# Nanobody design against an FeS cluster biogenesis protein

The target is an FeS cluster biogenesis domain-containing protein from Clostridiaceae, or possibly one domain of it.

Target sequence: MNIQIDEKVKNFLKKKEKETLTVELQVSDSCCIPASLPHVVMEQPKEPEKYDQFDVEGFTVYVYKGAVVKNALRLVLNNYILFKEIEVEGIQIL

Starting nanobody, numbered sequentially: DVQLVESGGGLVQPGGSLRLSCAASESIAGIRHLAWYRQGPGEQRELVAVINFLGTGYYADSVKGRFTISRDNAKNMVYLLMSNLRPEDTAVYYCNRLGGGPWGQGTQVTVSS

Predicted structure:
């Protein structure tokens, strides 16, 4: 799997003294709403068996096994005025 | 576009508390960020609080520690619990998606002795 971590994300992780990224999908129970919403946390997953583990440039990246990666998985840092948030690009939304 | 209707405003004394409600016309479960804004007399609308889809809240420095944003996806509601209110909190409060969209009428909060 091709995983890219933006420099801003690496710097953010170092500042927070974190070395782990977990790419989760929130699954909706509703028949009329998209089944998945990708999100990123800076903690190890509670259920590691549901994730594939990667070592990327000294960071540990967990990716949910159900995630369909279109080309490459890219971790980006977005600035939302009041806060910054690590987000993921490249997951196909079905 | 999702329609958002604010309510729960009123007149309250300094140091008091008030809970604002925001009712959505559609499911909010898929909306990554929801927010409260406010506009004081003669001022521009300002971002007050944001809640992400996981329930994490973020706050402007002027309200940090006094306000709490929350969301109830099952009821399609967003809330703002305001504590230790001050006269400078007097404004019309609006809820919307982060980054804006159609604005509702808002709900007036007046903090006065």
């Amino acid at each position: 799997m091709n995983i890219q971590i933006d420099e801003k994300v690496k710097n953010f992780l170092k500042k927070k003294e974190k070395e782990t990224l977990t790419v989760e999908l929130q699954v909706s129970d509703s028949c009329c709403i998209p089944a998945s919403l990708p999100h990123v946390v800076m903690e190890q997953p509670k259920e590691p068996e549901k994730y594939d583990q990667f070592d990327v440039e000294g960071f540990t990246v967990y990716v949910y096994k159900g995630a369909v990666v279109k080309n490459a998985l890219r971790l980006v840092l977005n600035n939302y005025i009041l806060f910054k948030e690590i987000e993921v690009e490249g997951i196909q939304i079905l | 576009d999702v329609q958002l209707v604010e309510s729960g405003g009123g007149l309250v004394q300094p140091g008091g508390s008030l809970r604002l409600s925001c009712a959505a016309s559609e499911s909010i479960a898929g909306i990554r960020h929801l927010a409260w804004y406010r506009q004081g007399p003669g001022e521009q609308r300002e971002l007050v609080a944001v809640i992400n889809f996981l329930g994490t809240g973020y706050y402007a420095d002027s309200v940090k520690g006094r306000f709490t944003i929350s969301r109830d996806n099952a009821k399609n509601m967003v809330y703002l619990l305001m504590s230790n209110l001050r006269p400078e909190d007097t404004a019309v409060y609006y809820c919307n998606r982060l980054g804006g969209g159609p604005w509702g009428q808002g709900t007036q909060v007046t903090v006065s002795s």

Every structure and outcome here reflects a computed picture of the interface rather than an experiment.

1. The first design makes the substitution F53L in the nanobody's CDR2, where phenylalanine rests against target L37 and H39. The calculation favors it over the start, and it becomes the running best. Leucine keeps only the L37 contact, so an aromatic ring seems unnecessary, though the contacts do not explain the gain.

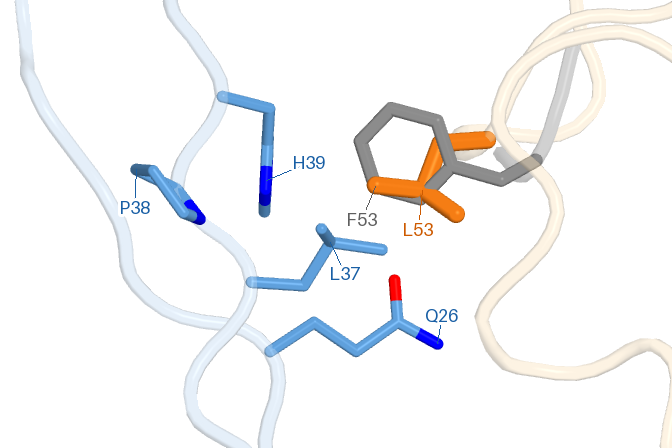
F53L beside target Q26, L37, P38 and H39, with the old side chain gray, the new one orange and target residues blue. These views use one predicted model apiece and draw its polar contacts as dashes; only those that persist from model to model count as bonds in the text.

2. Y58R+L98N changes two neighbors of target F83: Y58 in CDR2, which also hydrogen-bonds to target E85, and L98 in CDR3, which also meets target Y80. This design is strongly disfavored. It has no reliable placement on the target, perhaps because charged or polar groups suit this aromatic patch poorly.

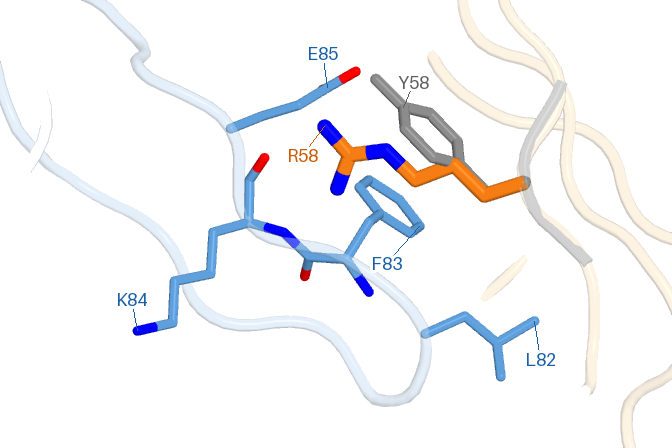
Y58R, overlaid on the earlier pose, near target L82, F83, K84 and E85.

3. G30A+N52S+L53M+L54V spans CDR1 and CDR2. Nanobody G30 grazes target L37, N52 hydrogen-bonds to target E85, and L53 and L54 lie against target L37 and H39, respectively. The calculation disfavors the combination. Methionine adds target Q26, valine keeps H39 and alanine makes only faint contacts. The shorter serine loses the E85 bond, a possible cause.

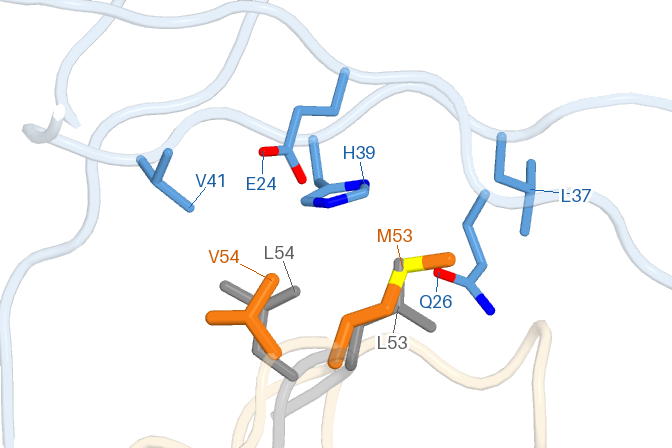
L53M+L54V with target E24, Q26, L37, H39 and V41.

4. G30L+V50P replaces the glycine near target L37 and a CDR2 valine that contacts target F83. The pair is favored and joins F53L in the running best. Leucine reaches target Q26, S28 and A35, while proline covers target L82 as well as F83. Burying more surface probably helps, though either substitution could be responsible.

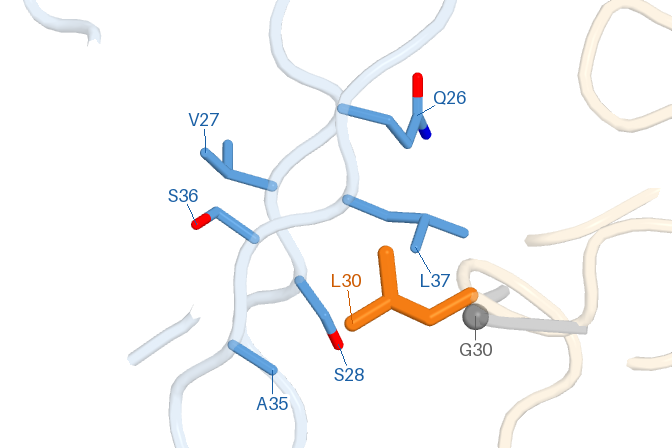
G30L among target Q26, V27, S28, A35, S36 and L37.

5. R32S alters a CDR1 arginine that lies along target L37 and hydrogen-bonds to the backbone of target P38. The calculation strongly disfavors it. Serine only brushes L37, and the backbone bond disappears. Arginine's reach appears important, since added contacts from nanobody N52 and Y58 to target E85 do not compensate.

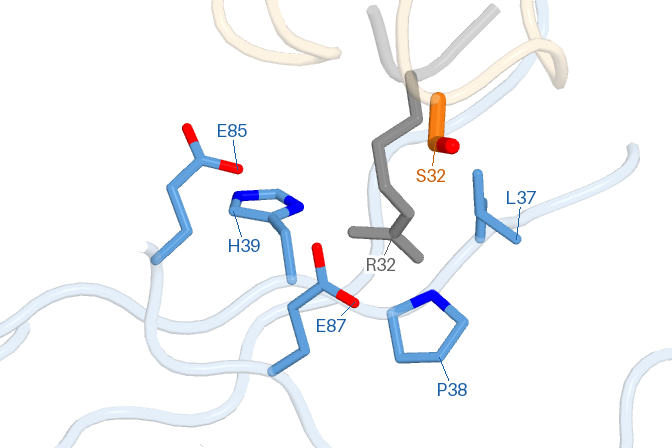
R32S with target L37, P38, H39, E85 and E87.

6. In P50Y+L53V, the outgoing proline sits against target L82 and F83, and the leucine now touches target Q26, L37 and H39. The design is heavily disfavored, with no dependable pose. Tyrosine may crowd the proline's site, or valine may be too short to replace leucine.

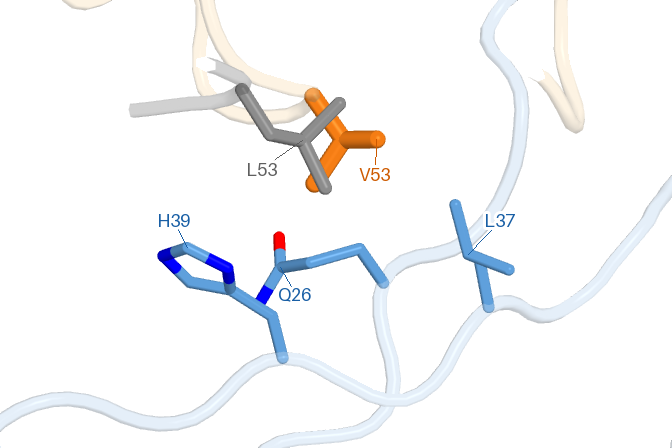
L53V near target Q26, L37 and H39.

7. S27N+L30H+R32F+H33N lies entirely in CDR1. S27 skims target S28, L30 meets target Q26, S28 and A35, and R32 holds target L37 and P38. H33 touches target Y80 and F83 and hydrogen-bonds to target E85. The calculation strongly disfavors this set and leaves its placement uncertain. Losing the arginine could suffice, judging by design 5, but the other changes may contribute.

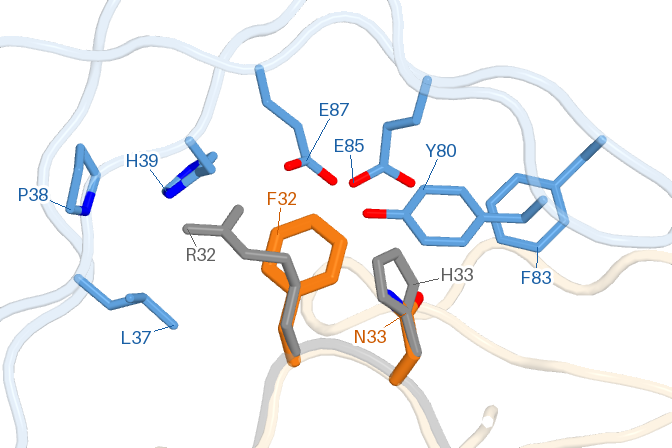
R32F+H33N, overlaid on the earlier pose, with target L37, P38, Y80, F83 and E85.

8. P50I+Y58W changes two residues touching target F83, of which the proline also meets target L82. It is disfavored by a wide margin. Both new side chains contact L82 and F83, but nanobody H33 and L98 lose F83, and nanobody L53 loses target H39. The extra bulk plausibly pushes neighboring contacts apart.

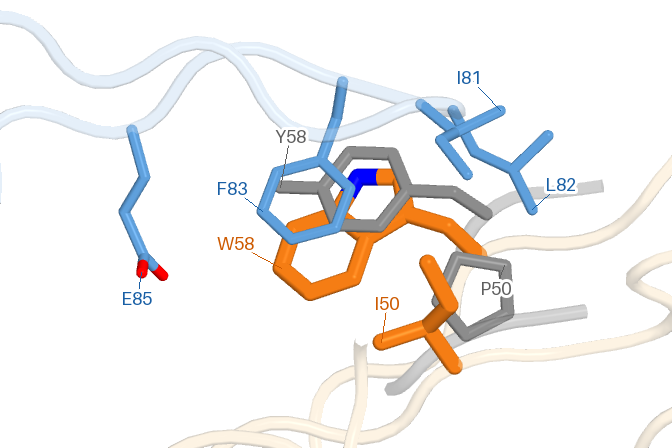
P50I+Y58W beside target I81, L82, F83 and E85.

9. Y58F removes the hydroxyl from a ring resting on target F83. The calculation has no clear preference, so the running best keeps tyrosine. Phenylalanine makes the same contact, suggesting that the hydroxyl is dispensable.

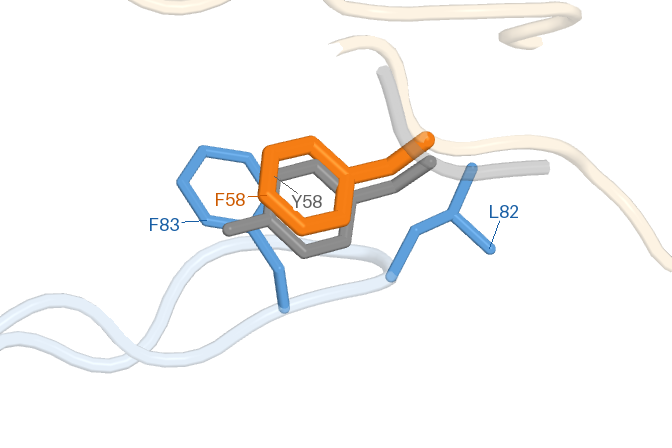
Y58F with target L82 and F83.

10. A29N+L54S+Y58F+G99D involves all three CDRs. A29 lightly touches target Q26 and S28, L54 contacts target H39, Y58 contacts target F83, and G99 has no consistent partner. The design is favored, and all four substitutions enter the running best. Asparagine fits against target Q26 and D29 and hydrogen-bonds to the latter's backbone, while nanobody S27 gains its own bond to D29. The new serine bonds to H39, phenylalanine keeps F83, and aspartate finds no steady contact. The added hydrogen bonds are a likely explanation, though no single substitution can be credited.

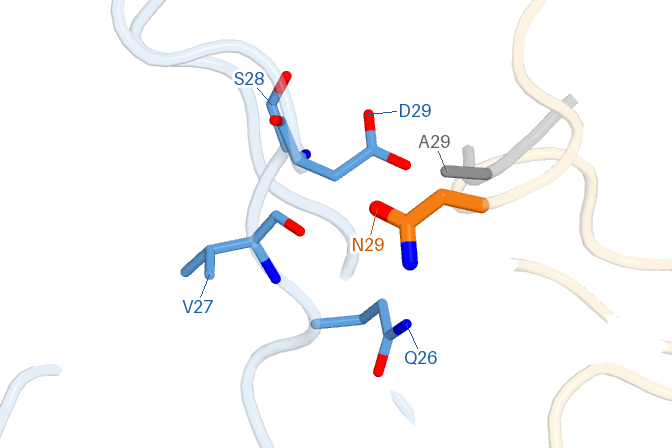
A29N beside target Q26, V27, S28 and D29.

11. S27E+P50H+S54F+Y59L replaces the serines bonded to target D29 and H39, the proline on target L82 and F83, and a tyrosine that grazes L82. The calculation heavily disfavors it and cannot place it with confidence. Glutamate may repel D29, while the rings at nanobody positions 50 and 54 may be too large.

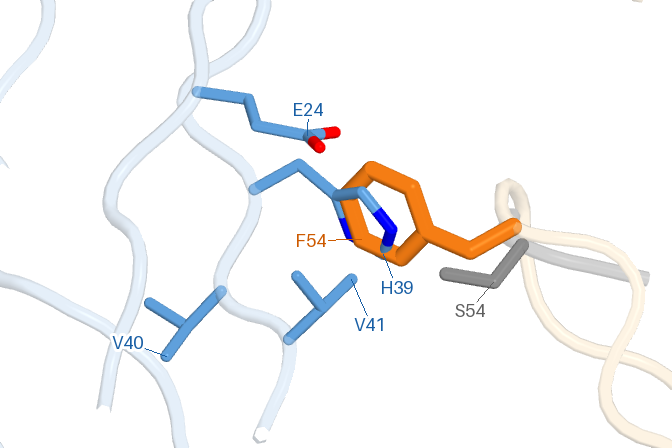
S54F, overlaid on the earlier pose, near target E24, H39, V40 and V41.

12. N29A+L30G+P50V+F58Y restores four starting residues. N29 and L30 together cover target Q26 through D29 and A35, while P50 and F58 share target F83, with proline also on target L82. This design is disfavored. Alanine and glycine retain only glancing contacts, nanobody S27 loses its D29 bond, and valine gives up L82. These losses seem to outweigh tyrosine's hydrogen bond to target E85.

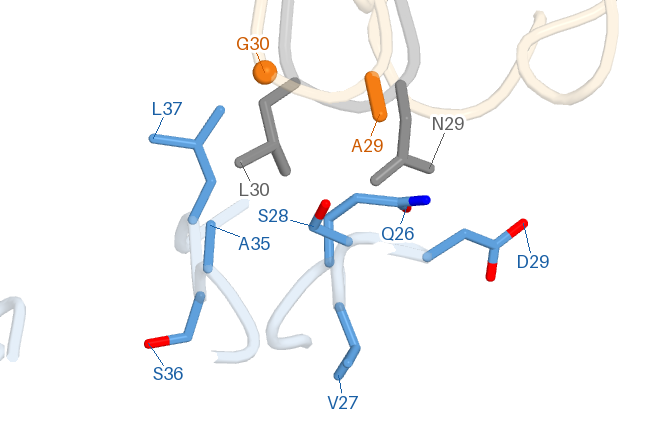
N29A+L30G with target Q26 through D29 and A35 through L37.

13. L53E exchanges the leucine lying against target Q26 and H39 for glutamate. The calculation strongly disfavors the change. Glutamate touches H39 and hydrogen-bonds to it, but brings negative charge close to target E85, and nanobody S27 and N29 lose contacts too. Repulsion likely costs more than the new bond provides.

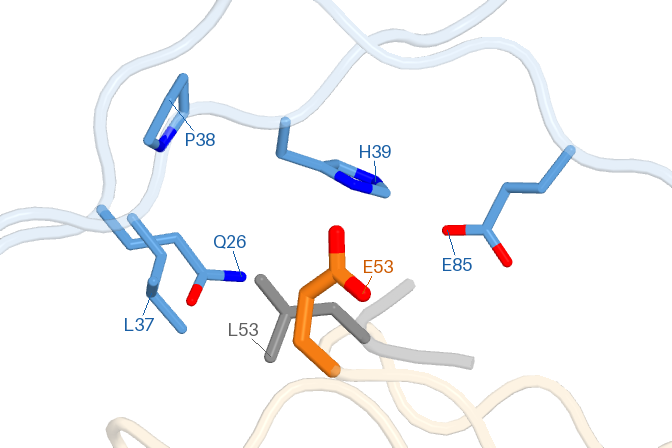
L53E among target Q26, L37, P38, H39 and E85.

14. S27V replaces the CDR1 serine that hydrogen-bonds to target D29. It is disfavored relative to the running best. Valine meets target P34 instead, while nanobody N29, L30 and S54 each lose a contact. The serine's hydroxyl may help position the surrounding loop.

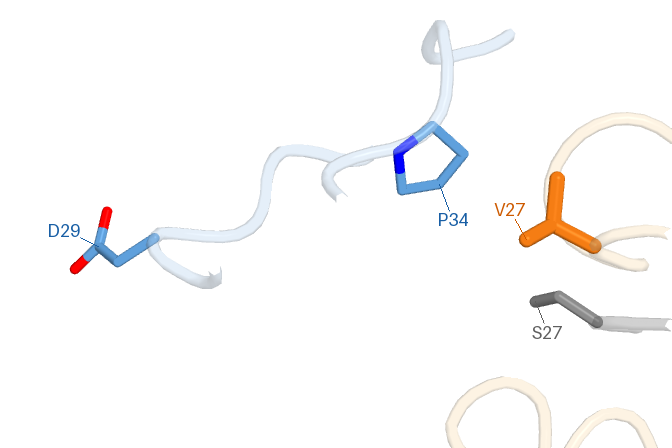
S27V near target D29 and P34.

15. N29A+L30G+H33Y+N52Q changes the pair along target Q26 through D29 and both residues bonded to target E85, of which H33 also touches target Y80 and F83. The result is strongly disfavored, without a trustworthy pose. Design 12 lost less with the same N29A+L30G, which hints that larger side chains fit poorly around E85, although the two designs differ elsewhere too.

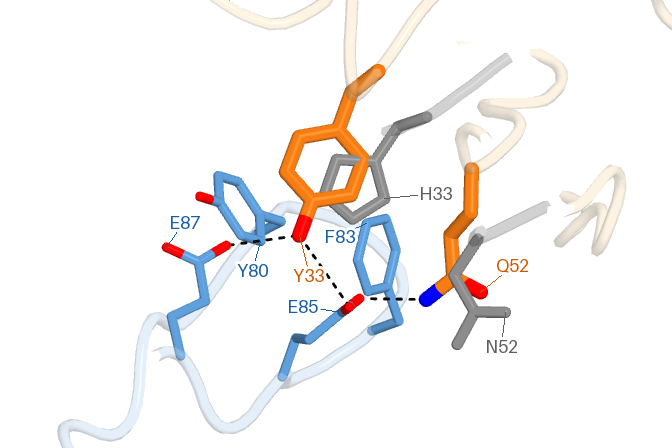
H33Y+N52Q, overlaid on the earlier pose, with target Y80, F83, E85 and E87.

16. L30S+F58M alters the leucine against target Q26, V27, S28 and A35 and the ring on target F83. The calculation disfavors it by a large margin and finds no convincing arrangement. Serine probably cannot fill the leucine's space, and flexible methionine may be a poor substitute for a flat ring.

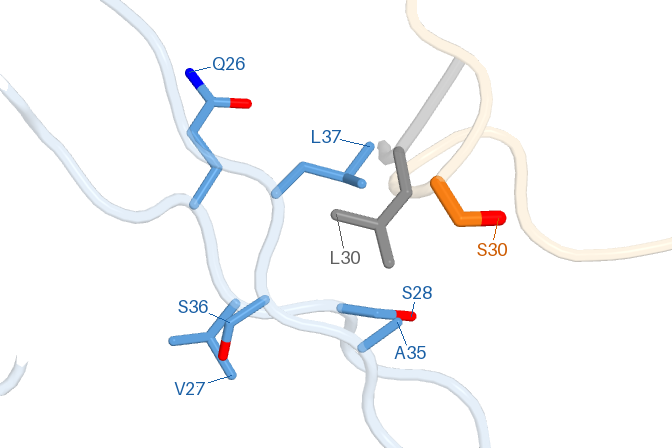
L30S with target Q26, V27, S28, A35, S36 and L37.

17. L30T changes only that leucine, which contacts target Q26, V27, S28 and A35. The substitution is disfavored. Threonine merely brushes target A35 and L37, and nanobody N29 and S54 each lose a contact. A short, polar side chain apparently covers too little of this surface.

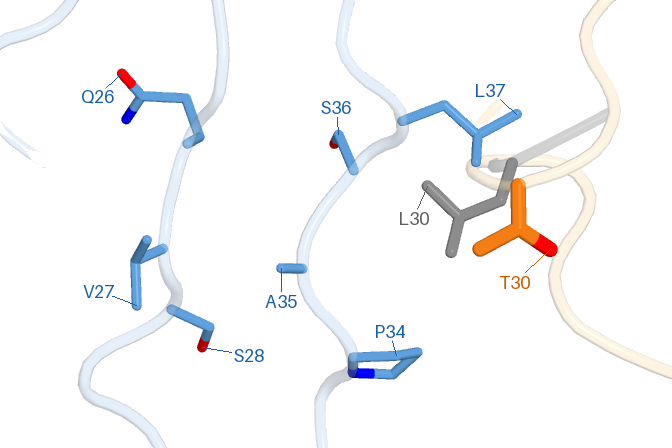
L30T beside target Q26 through S28 and P34 through L37.

The best design overall is design 10, carrying A29N+G30L+V50P+F53L+L54S+Y58F+G99D. The calculation strongly favors it over the start and predicts its interface with confidence.

Final sequence: DVQLVESGGGLVQPGGSLRLSCAASESINLIRHLAWYRQGPGEQRELVAPINLSGTGFYADSVKGRFTISRDNAKNMVYLLMSNLRPEDTAVYYCNRLDGGPWGQGTQVTVSS

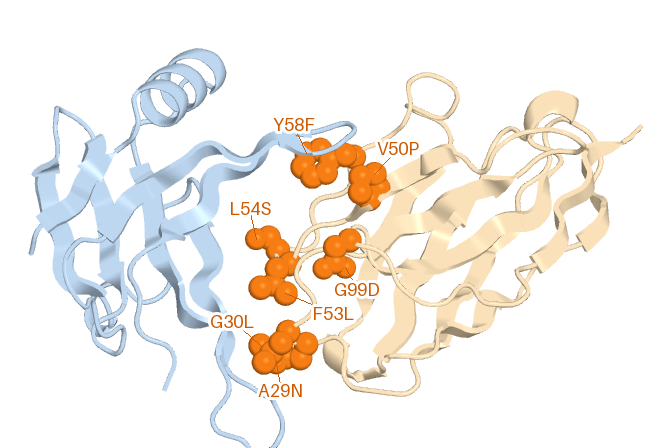
The final complex, with the target pale blue, the nanobody pale orange and side chains that differ from the start as orange spheres.

The predictions favor a binder that covers the target's hydrophobic Y80 through F83 stretch without crowding it. Nanobody H33, framework L47, a compact P50, phenylalanine or tyrosine at 58, and L98 do this, with H33 and N52 also hydrogen-bonding to target E85. Along target L37 through H39, they favor a long arginine at nanobody position 32 to reach the backbone and leucine at 53, accompanied by a hydrogen-bonding serine at 54. Around target Q26 through D29, they favor leucine at nanobody position 30, with small polar partners for D29 at nanobody positions 27 and 29.

Single substitutions suggest avoiding serine at nanobody position 32, negative charge at 53, valine at 27 and threonine at 30. Extra bulk at 33, 50, 52 or 58, and replacing the hydrophobic contacts at 58 and 98 with polar ones, also look unfavorable, though that evidence comes only from combined substitutions.